Side-chain substitutions in a minibinder against a bacterial protein-tyrosine phosphatase

The site on this bacterial protein-tyrosine phosphatase poses a problem of mixed chemistry. A short helix presents leucines among arginines and a glutamate, then runs into a loop and a strand with exposed backbone groups. A binder must cover the nonpolar surface while accommodating the charges and hydrogen-bonding groups around it. All structures here were modelled, and every effect on binding should be read as a prediction from those models.

Target sequence: MSEKQIKVLMVCAGNICRSPMAEGIFRKMVEEANLSDRITVDSAGTGAWHVGEPAHRGTLDVLERNGINYEGRSRQITRDDLDDFDYVLAMDRENLSYILRAARGASAEIRLFLSYANEAERVKQTEVPDPYYDNTFDRVYNLVYQGSAALLEHIRQAHDL

Starting binder sequence: HLSPKEQVEQKIDAAVKMVLKHYDKVKAAKAAGDEEMTEKNAAEFDRYHDLMKKYQAQLKALQ

Folding the sequences together gives this model.
């Protein structure tokens, strides 16, 4: 008998820096936990100007140095995503506010991505800073790693995995 | 008269409105260079985000 798939969507502005990084890290964690048949992950952006582009080289480089190969392409979030995904997780307050304006009646749990790690006292931050202009990809990686680990723990407990 | 589910849904809607209100105030305060109001409204944003999460958990428990 098939079990319900738990669908996670990582959302930032352009879908080339932060949300691809979170998608790659979280997917690897799910694979290492042998939960790929129960949990899937994707990413999207609130803006459209990078649609079709690969992830930023800074994101790809930091992921590769940590054993993660990422091959996704940027896409814009849709209203249907808010009904299709169980978790829609924004990297910052601007991303969250964008999603919430379209979210009336949506079934997804819509929250800040780092809220899981913040509630678990793993980090003090509630937002993932944007590395696009200042090249802070390693710092962002460490925050996103903590967010992803806390998210996986939350999902495992909430869904008895 | 609202069901328990409908009551929680109303609380989620109200919390979302407050999250969006305080985000708009953060943007306005940043544009004005008012660091005190930026921090104050960011804190209110975070508080209503916490309420929204609490009510989302309550809604899941009713389903």
């Amino acid at each position: 008998m098939s079990e319900k798939q738990i669908k996670v969507l990582m959302v930032c502005a352009g879908n080339i820096c932060r949300s691809p990084m979170a998608e790659g890290i979280f997917r690897k964690m799910v694979e290492e936990a042998n939960l790929s048949d129960r949990i899937t992950v994707d990413s999207a952006g609130t803006g459209a100007w990078h649609v079709g582009e690969p992830a930023h080289r800074g994101t790809l480089d930091v992921l590769e140095r940590n054993g993660i190969n990422y091959e996704g392409r940027s896409r814009q979030i849709t209203r249907d995503d808010l009904d299709d995904f169980d978790y829609v997780l924004a990297m910052d307050r601007e991303n969250l506010s964008y999603i919430l304006r379209a979210a009336r009646g949506a079934s997804a749990e819509i929250r800040l991505f780092l809220s899981y790690a913040n509630e678990a006292e793993r980090v003090k931050q509630t937002e993932v800073p944007d590395p696009y202009y200042d090249n802070t990809f390693d710092r962002v990686y460490n925050l996103v790693y903590q967010g992803s680990a806390a998210l996986l723990e939350h999902i495992r407990q909430a869904h008895d995995l | 008269h609202l069901s328990p589910k409908e009551q929680v849904e109303q609380k989620i809607d109200a919390a979302v409105k407050m999250v969006l209100k305080h985000y708009d105030k953060v943007k306005a305060a940043k544009a004005a260079g008012d660091e005190e109001m930026t921090e104050k409204n960011a804190a209110e944003f975070d508080r209503y985000h916490d309420l929204m999460k609490k009510y989302q958990a309550q809604l899941k428990a009713l389903q």

The binder had 63 residues in two helices. Below, residues numbered up to 63 belong to the binder and all higher numbers to the target. Each design was made from, and compared with, the best one so far, called the incumbent.

The first design combined F45M, D46W and Q56H in the binder's second helix. Phe45 had rested on the target's Arg93 and Leu96, Asp46 had formed a salt bridge with Arg93, and Gln56 had hydrogen-bonded to the backbone of Ile110. The design ranked lower and gave no reliable binding mode. Losing both the ring and the charge beside Arg93 may have contributed.

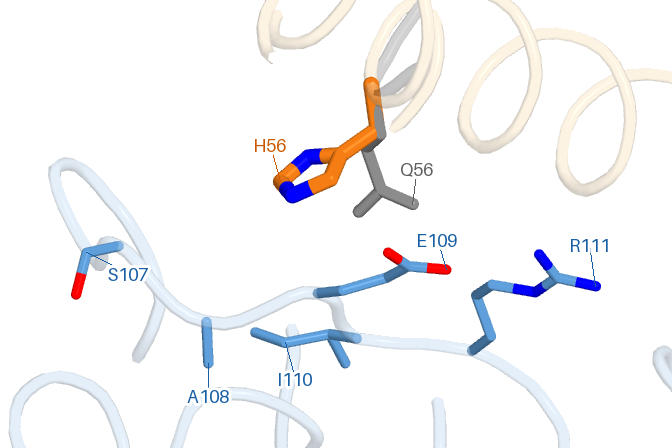
Q56H overlaid on the earlier pose near target Ser107 to Arg111, with the old side chain in gray, the new one in orange and target residues in blue. The close-ups each come from a single predicted structure, whose polar contacts are dashed; a bond that most other predictions lack is treated as absent in the text.

K60Y replaced a lysine near the binder's C-terminus that only grazed Tyr87, Glu109 and His159. The substitution was predicted to be helpful, and this design became the incumbent. Tyr60 hydrogen-bonded to the backbone of Ala158, probably anchoring an end of the helix that had been loosely engaged.

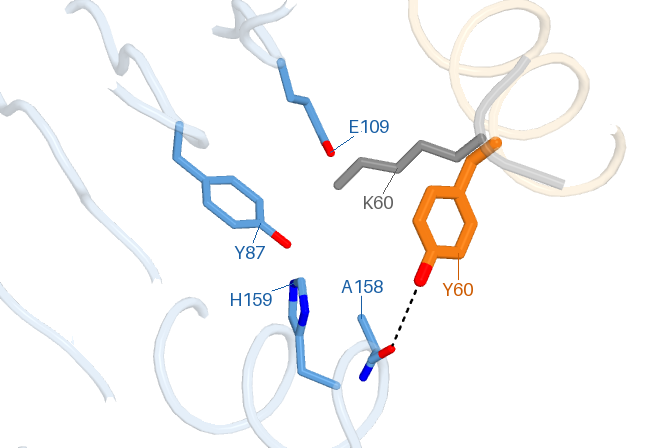
K60Y with target Tyr87, Glu109, Ala158 and His159.

F45D and K53Y came next. Phe45 had covered Arg93 and Leu96, while Lys53 had paired with Glu119 and lain against Ser115 and the similarly charged Arg111. Binding was predicted to be much weaker, and no placement could be trusted. A carboxylate is a poor cover for leucine, and tyrosine cannot keep a salt bridge, but the two effects were not separated.

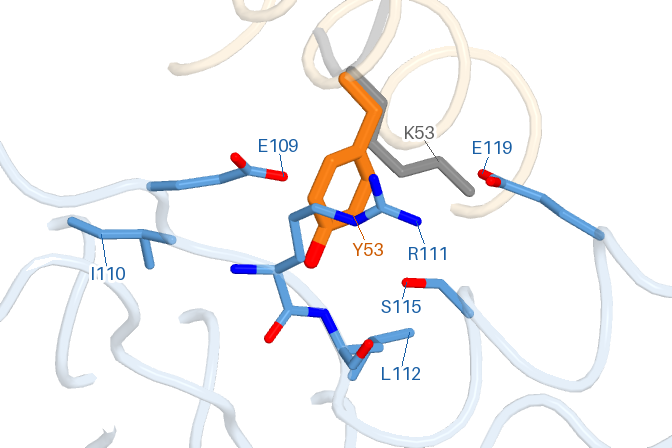
K53Y overlaid on the earlier pose near target Arg111, Ser115 and Glu119.

V16W, A42E and F45Q altered a valine touching Leu100, an alanine at the margin of Arg93, and the ring over Arg93 and Leu96. This design ranked lower. The binder docked differently, with Trp16 on Arg93, Leu96 and Ser97, and both Glu42 and Gln45 hydrogen-bonded to Arg104. The tryptophan had apparently taken over the patch vacated by Phe45, without compensating for the original arrangement.

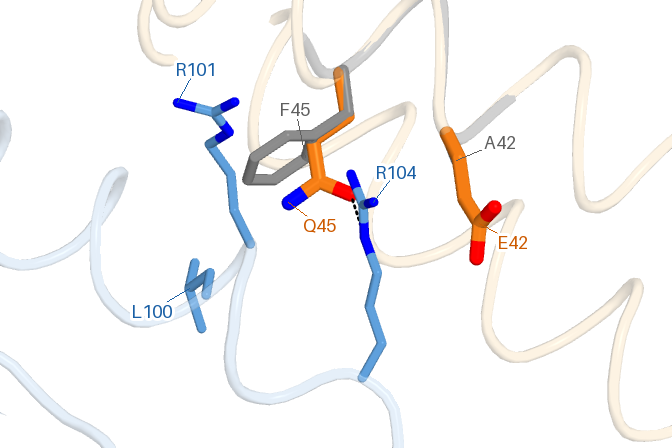
F45Q and A42E near target Leu100, Arg101 and Arg104, with the old binder overlaid on the new pose.

Y23L changed a first-helix tyrosine that lay across Arg93, Glu94 and Ser97. It was predicted to destabilize the complex greatly, and the binder's position became uncertain. With the surrounding residues as they were, the broad ring probably supplied packing that leucine could not replace.

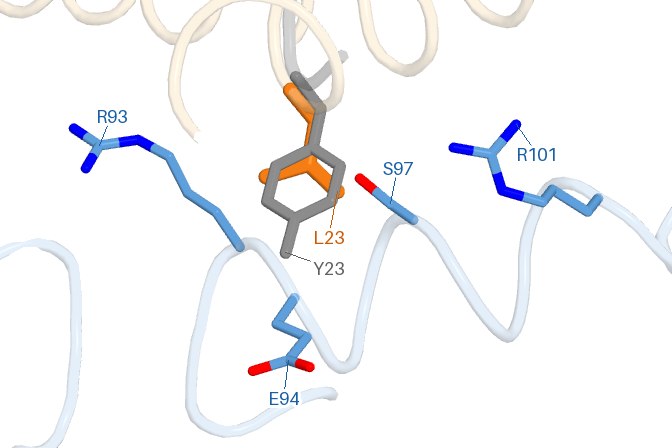
Y23L overlaid on the earlier pose near target Arg93, Glu94, Ser97 and Arg101.

Another design joined F45D, H49Y and K53M. Besides the Phe45 packing and the Lys53 salt bridge, this involved His49, which touched Leu96 and Leu112 and hydrogen-bonded to the Leu112 backbone. It ranked far lower, with no credible docking. An acid beside Leu96 was again a suspect, although either other substitution could have been responsible.

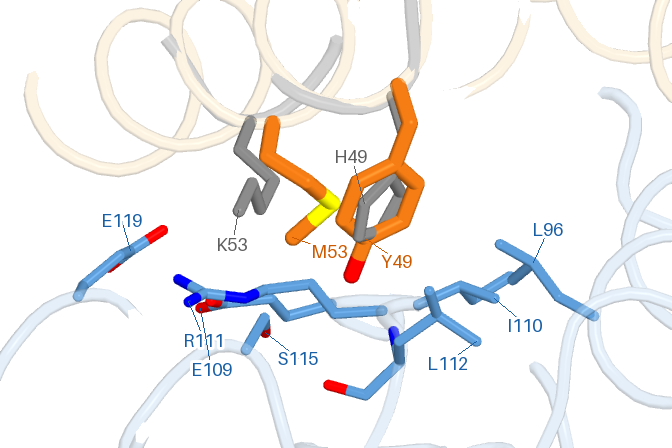
H49Y and K53M overlaid on the earlier pose near target Leu96, Arg111, Leu112 and Glu119.

A42G, F45D and Q56D replaced the alanine skirting Arg93, the phenylalanine on Arg93 and Leu96, and the glutamine bonded to Ile110. The set was predicted to be very harmful and left the binding mode unresolved. Glycine tends to weaken a helix, and aspartate has neither the nonpolar surface of phenylalanine nor the reach of glutamine.

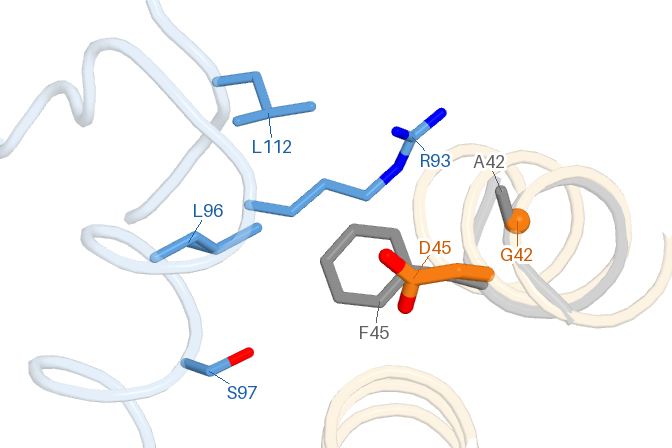
F45D and A42G overlaid on the earlier pose near target Arg93, Leu96, Ser97 and Leu112.

F45Y, H49L and M52F reshaped the second helix where Phe45 and His49 flanked Leu96 and Met52 met Leu100. The resulting binder was predicted to bind more weakly. It adopted another pose, in which Tyr45 hydrogen-bonded to the Leu100 backbone and touched Arg104, Leu49 lay on Leu100, and Phe52 on Ser97. Leucine cannot make the side-chain hydrogen bond of histidine, which may have helped release the helix from the target's strand.

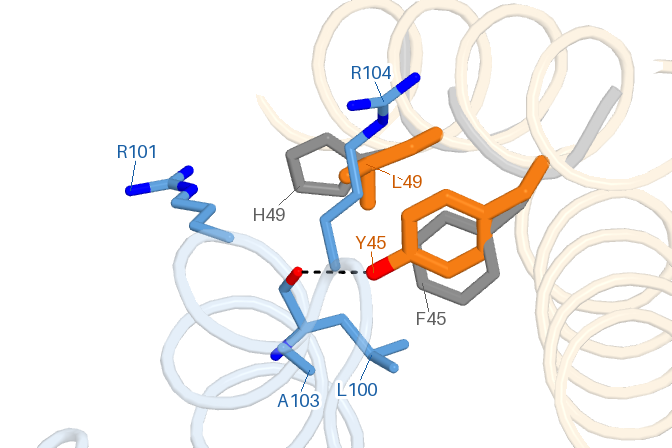
F45Y and H49L near target Leu100, Arg101, Ala103 and Arg104, with the old binder overlaid on the new pose.

F45N and Q56S put smaller polar residues in place of the ring on Arg93 and Leu96 and the amide bonded to Ile110. The pair was predicted to destabilize the complex. In a changed orientation, Asn45 scarcely reached Arg111 and Ser56 rested on Gly105, suggesting that the shorter side chains could not hold the earlier register.

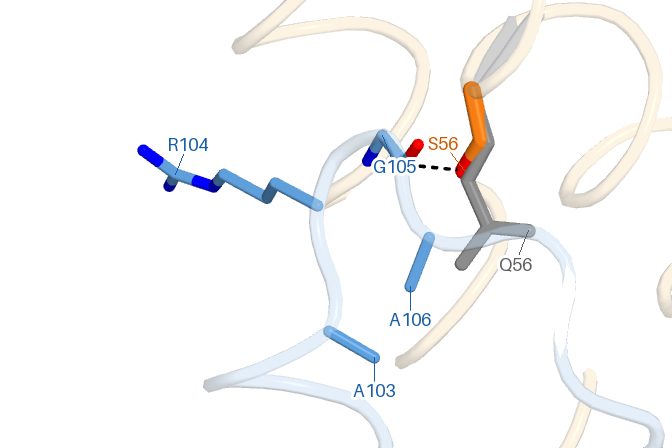
Q56S near target Ala103 to Ala106, with the old binder overlaid on the new pose.

H49Y was then made alone, replacing the histidine that sat on Leu96 and bonded to the Leu112 backbone. Much weaker binding was predicted. No dependable pose emerged to explain this, although the larger ring may have fitted poorly among the neighbors it had in this design.

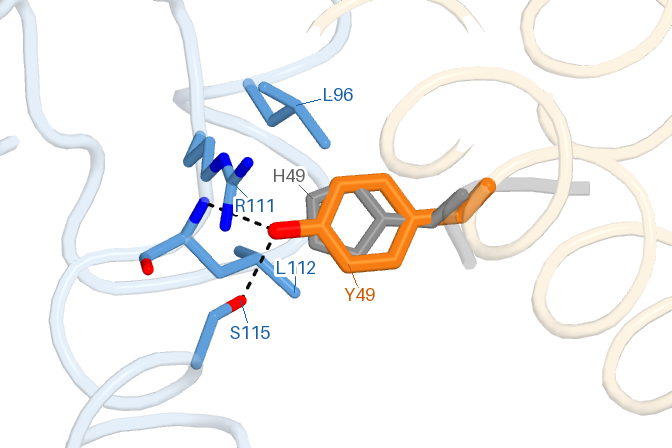
H49Y with target Leu96, Arg111, Leu112 and Ser115.

V19Y, Y23R and D46N changed the valine on Leu100, the tyrosine spanning Arg93, Glu94 and Ser97, and the acid paired with Arg93. The design fell far below the incumbent and had no well-defined placement. Adding a positive charge and removing a negative one near Arg93 plausibly created repulsion, and Tyr19 may have been too bulky.

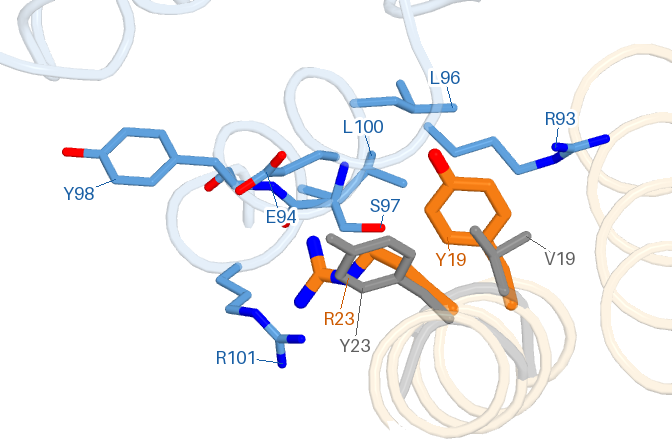
Y23R and V19Y overlaid on the earlier pose near target Arg93, Glu94, Ser97 and Leu100.

L20Y, Y23L and D46E involved Leu20, which packed against Ser97 and Arg101, along with the Tyr23 ring and the Asp46 salt bridge to Arg93. Together they were predicted to be very harmful, and the docking was uncertain. Y23L had behaved similarly alone, so little could be inferred about the bulkier residue at position 20 or the longer acid at 46.

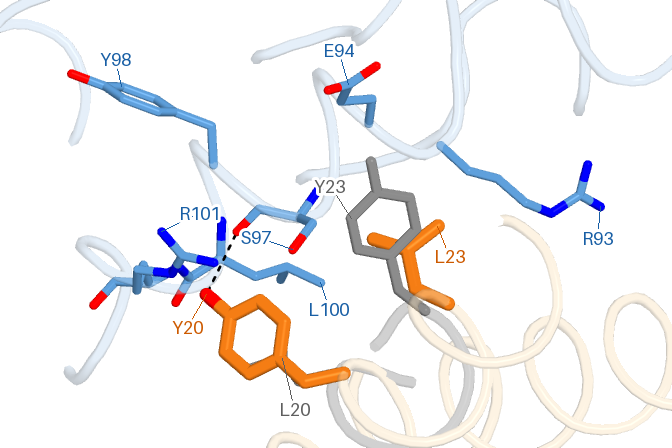
L20Y and Y23L with target Arg93, Glu94, Ser97 and Arg101.

Y23F, H49Y and Q56R removed the hydroxyl of the tyrosine beside Glu94 and replaced the residues bonded to the Leu112 and Ile110 backbones. This design ranked far lower and yielded no reliable interface. H49Y could have accounted for that by itself, though Arg56 may also have been repelled by Arg111.

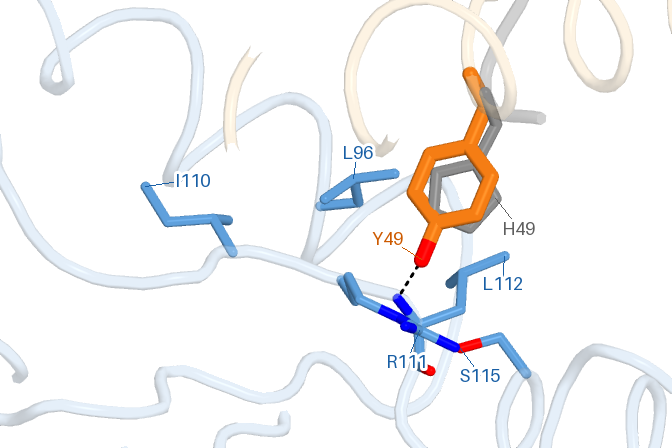
H49Y with target Leu96, Ile110, Arg111, Leu112 and Ser115.

Y23V and D24S shortened the residue covering Arg93, Glu94 and Ser97 and removed the acid paired with Arg101. The complex was predicted to be much less stable, with no settled pose. Valine covers little surface and favors helices poorly, so the result need not have reflected the lost salt bridge.

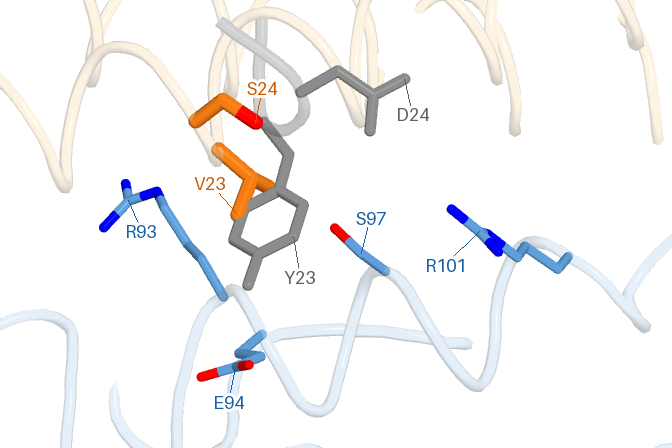
Y23V and D24S with target Arg93, Glu94, Ser97 and Arg101.

L20N, H49F and Y60L replaced the leucine on Ser97 and Arg101 and the residues hydrogen-bonded to Leu112 and Ala158. The design was predicted to bind far more weakly and could not be placed with confidence. Neither Phe49 nor Leu60 has a polar side-chain group, so both backbone anchors were presumably lost.

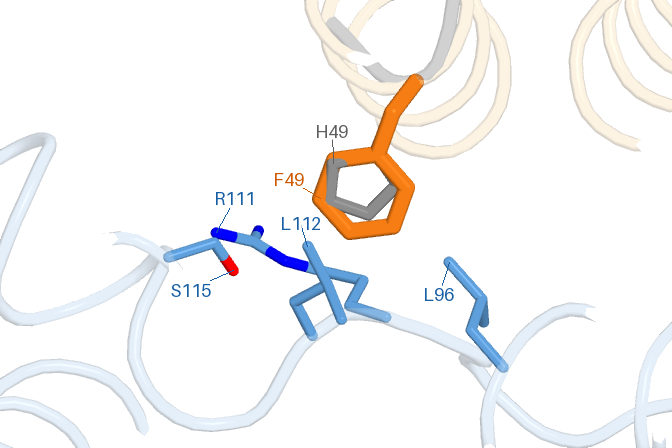
H49F overlaid on the earlier pose near target Leu96, Arg111, Leu112 and Ser115.

H49F with Y60K changed the same histidine on Leu96 and Leu112 and returned the tyrosine bonded to Ala158 to the original lysine. It ranked far lower, again without a trustworthy pose. Undoing the earlier gain probably contributed, as may a ring at position 49 that could not hydrogen-bond.

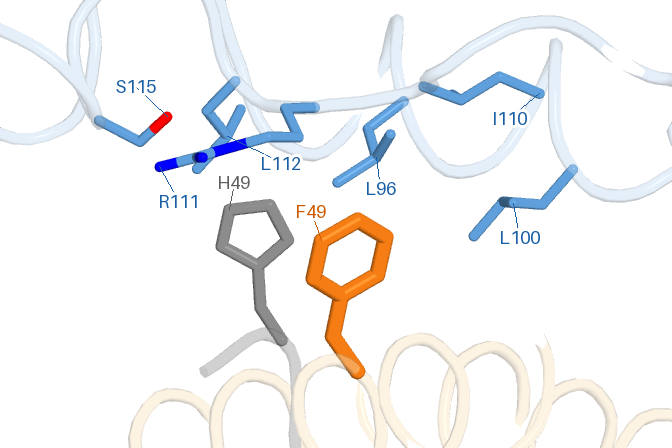
H49F with target Leu96, Leu100, Ile110, Arg111, Leu112 and Ser115.

H49Y, M52F and Y60R replaced the histidine on Leu96 and Leu112, the methionine on Leu100 and the tyrosine bonded to Ala158. The design was predicted to bind more tightly and became the incumbent. Tyr49 kept the histidine's contacts, including the backbone hydrogen bond, and added Arg111. Phe52 spanned Leu100 and Ile110, and Arg60 formed a salt bridge with Glu109. Elsewhere, Asp13 paired with Arg104 and Lys53 left Ser115. Since H49Y alone had been predicted to be very harmful, the added packing and charge pairing may have seated the helix in a way that suited tyrosine.

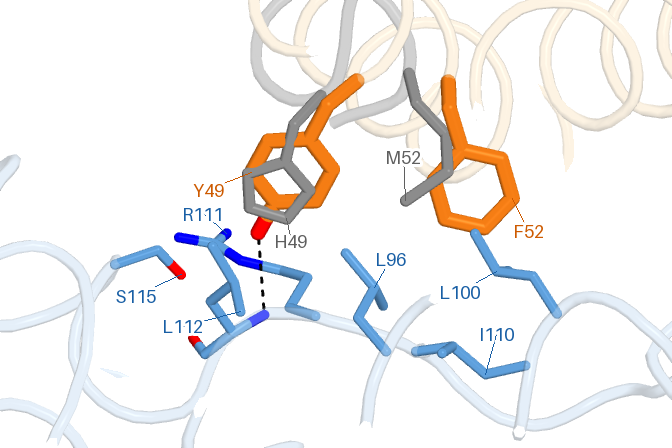
H49Y and M52F with target Leu96, Leu100, Ile110, Arg111, Leu112 and Ser115.

D24G and A42K changed the acid paired with Arg101 and an alanine that by then had no lasting target contact. This design ranked higher, and both substitutions were carried forward. Gly24 made no persistent contact, and Lys42 sat near the like charge of Arg93. These contacts did not explain the gain, but they suggested that the Arg101 salt bridge was dispensable.

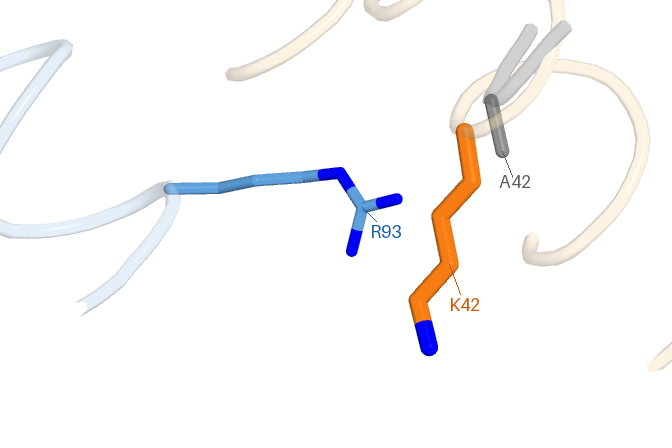
A42K with target Arg93.

L20A, Y23L and K53T trimmed the leucine on Ser97 and Arg101, the tyrosine over Arg93, Glu94 and Ser97, and the lysine between Arg111 and Glu119. Much tighter binding was predicted, and the design became the incumbent. The pose shifted, with Leu23 on Arg93 and Glu94, Ala20 just brushing Ser97, and Thr53 out of steady contact. Glu9 and Ile12 now packed against Arg104 and Val16 against Arg101, while Tyr49 lost Leu112 and Phe52 lost Ile110. Smaller side chains probably let the first helix settle closer, and removing Lys53 may have eased repulsion from Arg111. Y23L thus appeared to depend on its background, and no single substitution could be credited.

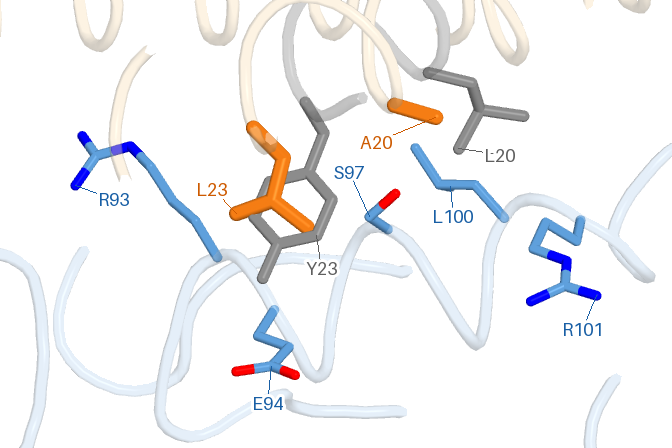
Y23L and L20A with target Arg93, Glu94, Ser97, Leu100 and Arg101.

That design was the best overall. It ranked far above the start, had a confidently predicted interface, and carried L20A, Y23L, D24G, A42K, H49Y, M52F, K53T and K60R.

Final binder sequence: HLSPKEQVEQKIDAAVKMVAKHLGKVKAAKAAGDEEMTEKNKAEFDRYYDLFTKYQAQLRALQ

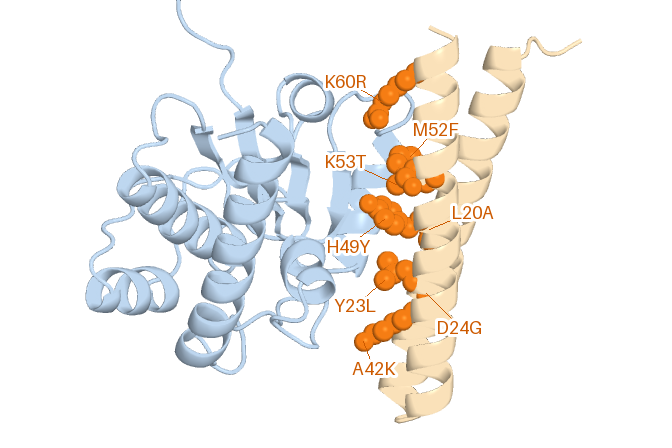
The final complex, with the target in pale blue, the binder in pale orange and the side chains that differ from the start as orange spheres.

The predictions favored a nonpolar center, with the binder's Val16, Val19 and Phe52 on the target's Leu100, and the rings of Phe45 and Tyr49 on Leu96. Around it they favored complementary charges, pairing Asp46 with Arg93, Asp13 with Arg104, Lys27 with Glu94 and Lys42 with Glu127. They also favored long side chains able to hydrogen-bond to exposed backbone. In the final model Tyr49 bonded to Ile110, Gln56 to Ala103 and Gly105, and Arg60, no longer paired with Glu109, to Ala106 and Ala108.

The predictions argued against replacing Phe45, especially with aspartate, and against replacing Asp46 or Gln56, although none of these was changed alone. Position 49 fared poorly with side chains that could not hydrogen-bond, while positions 20, 24 and 53 accepted small residues. Leu23 and Tyr49 were each disfavored as lone substitutions, so the predictions supported them only together with the other changes that accompanied them.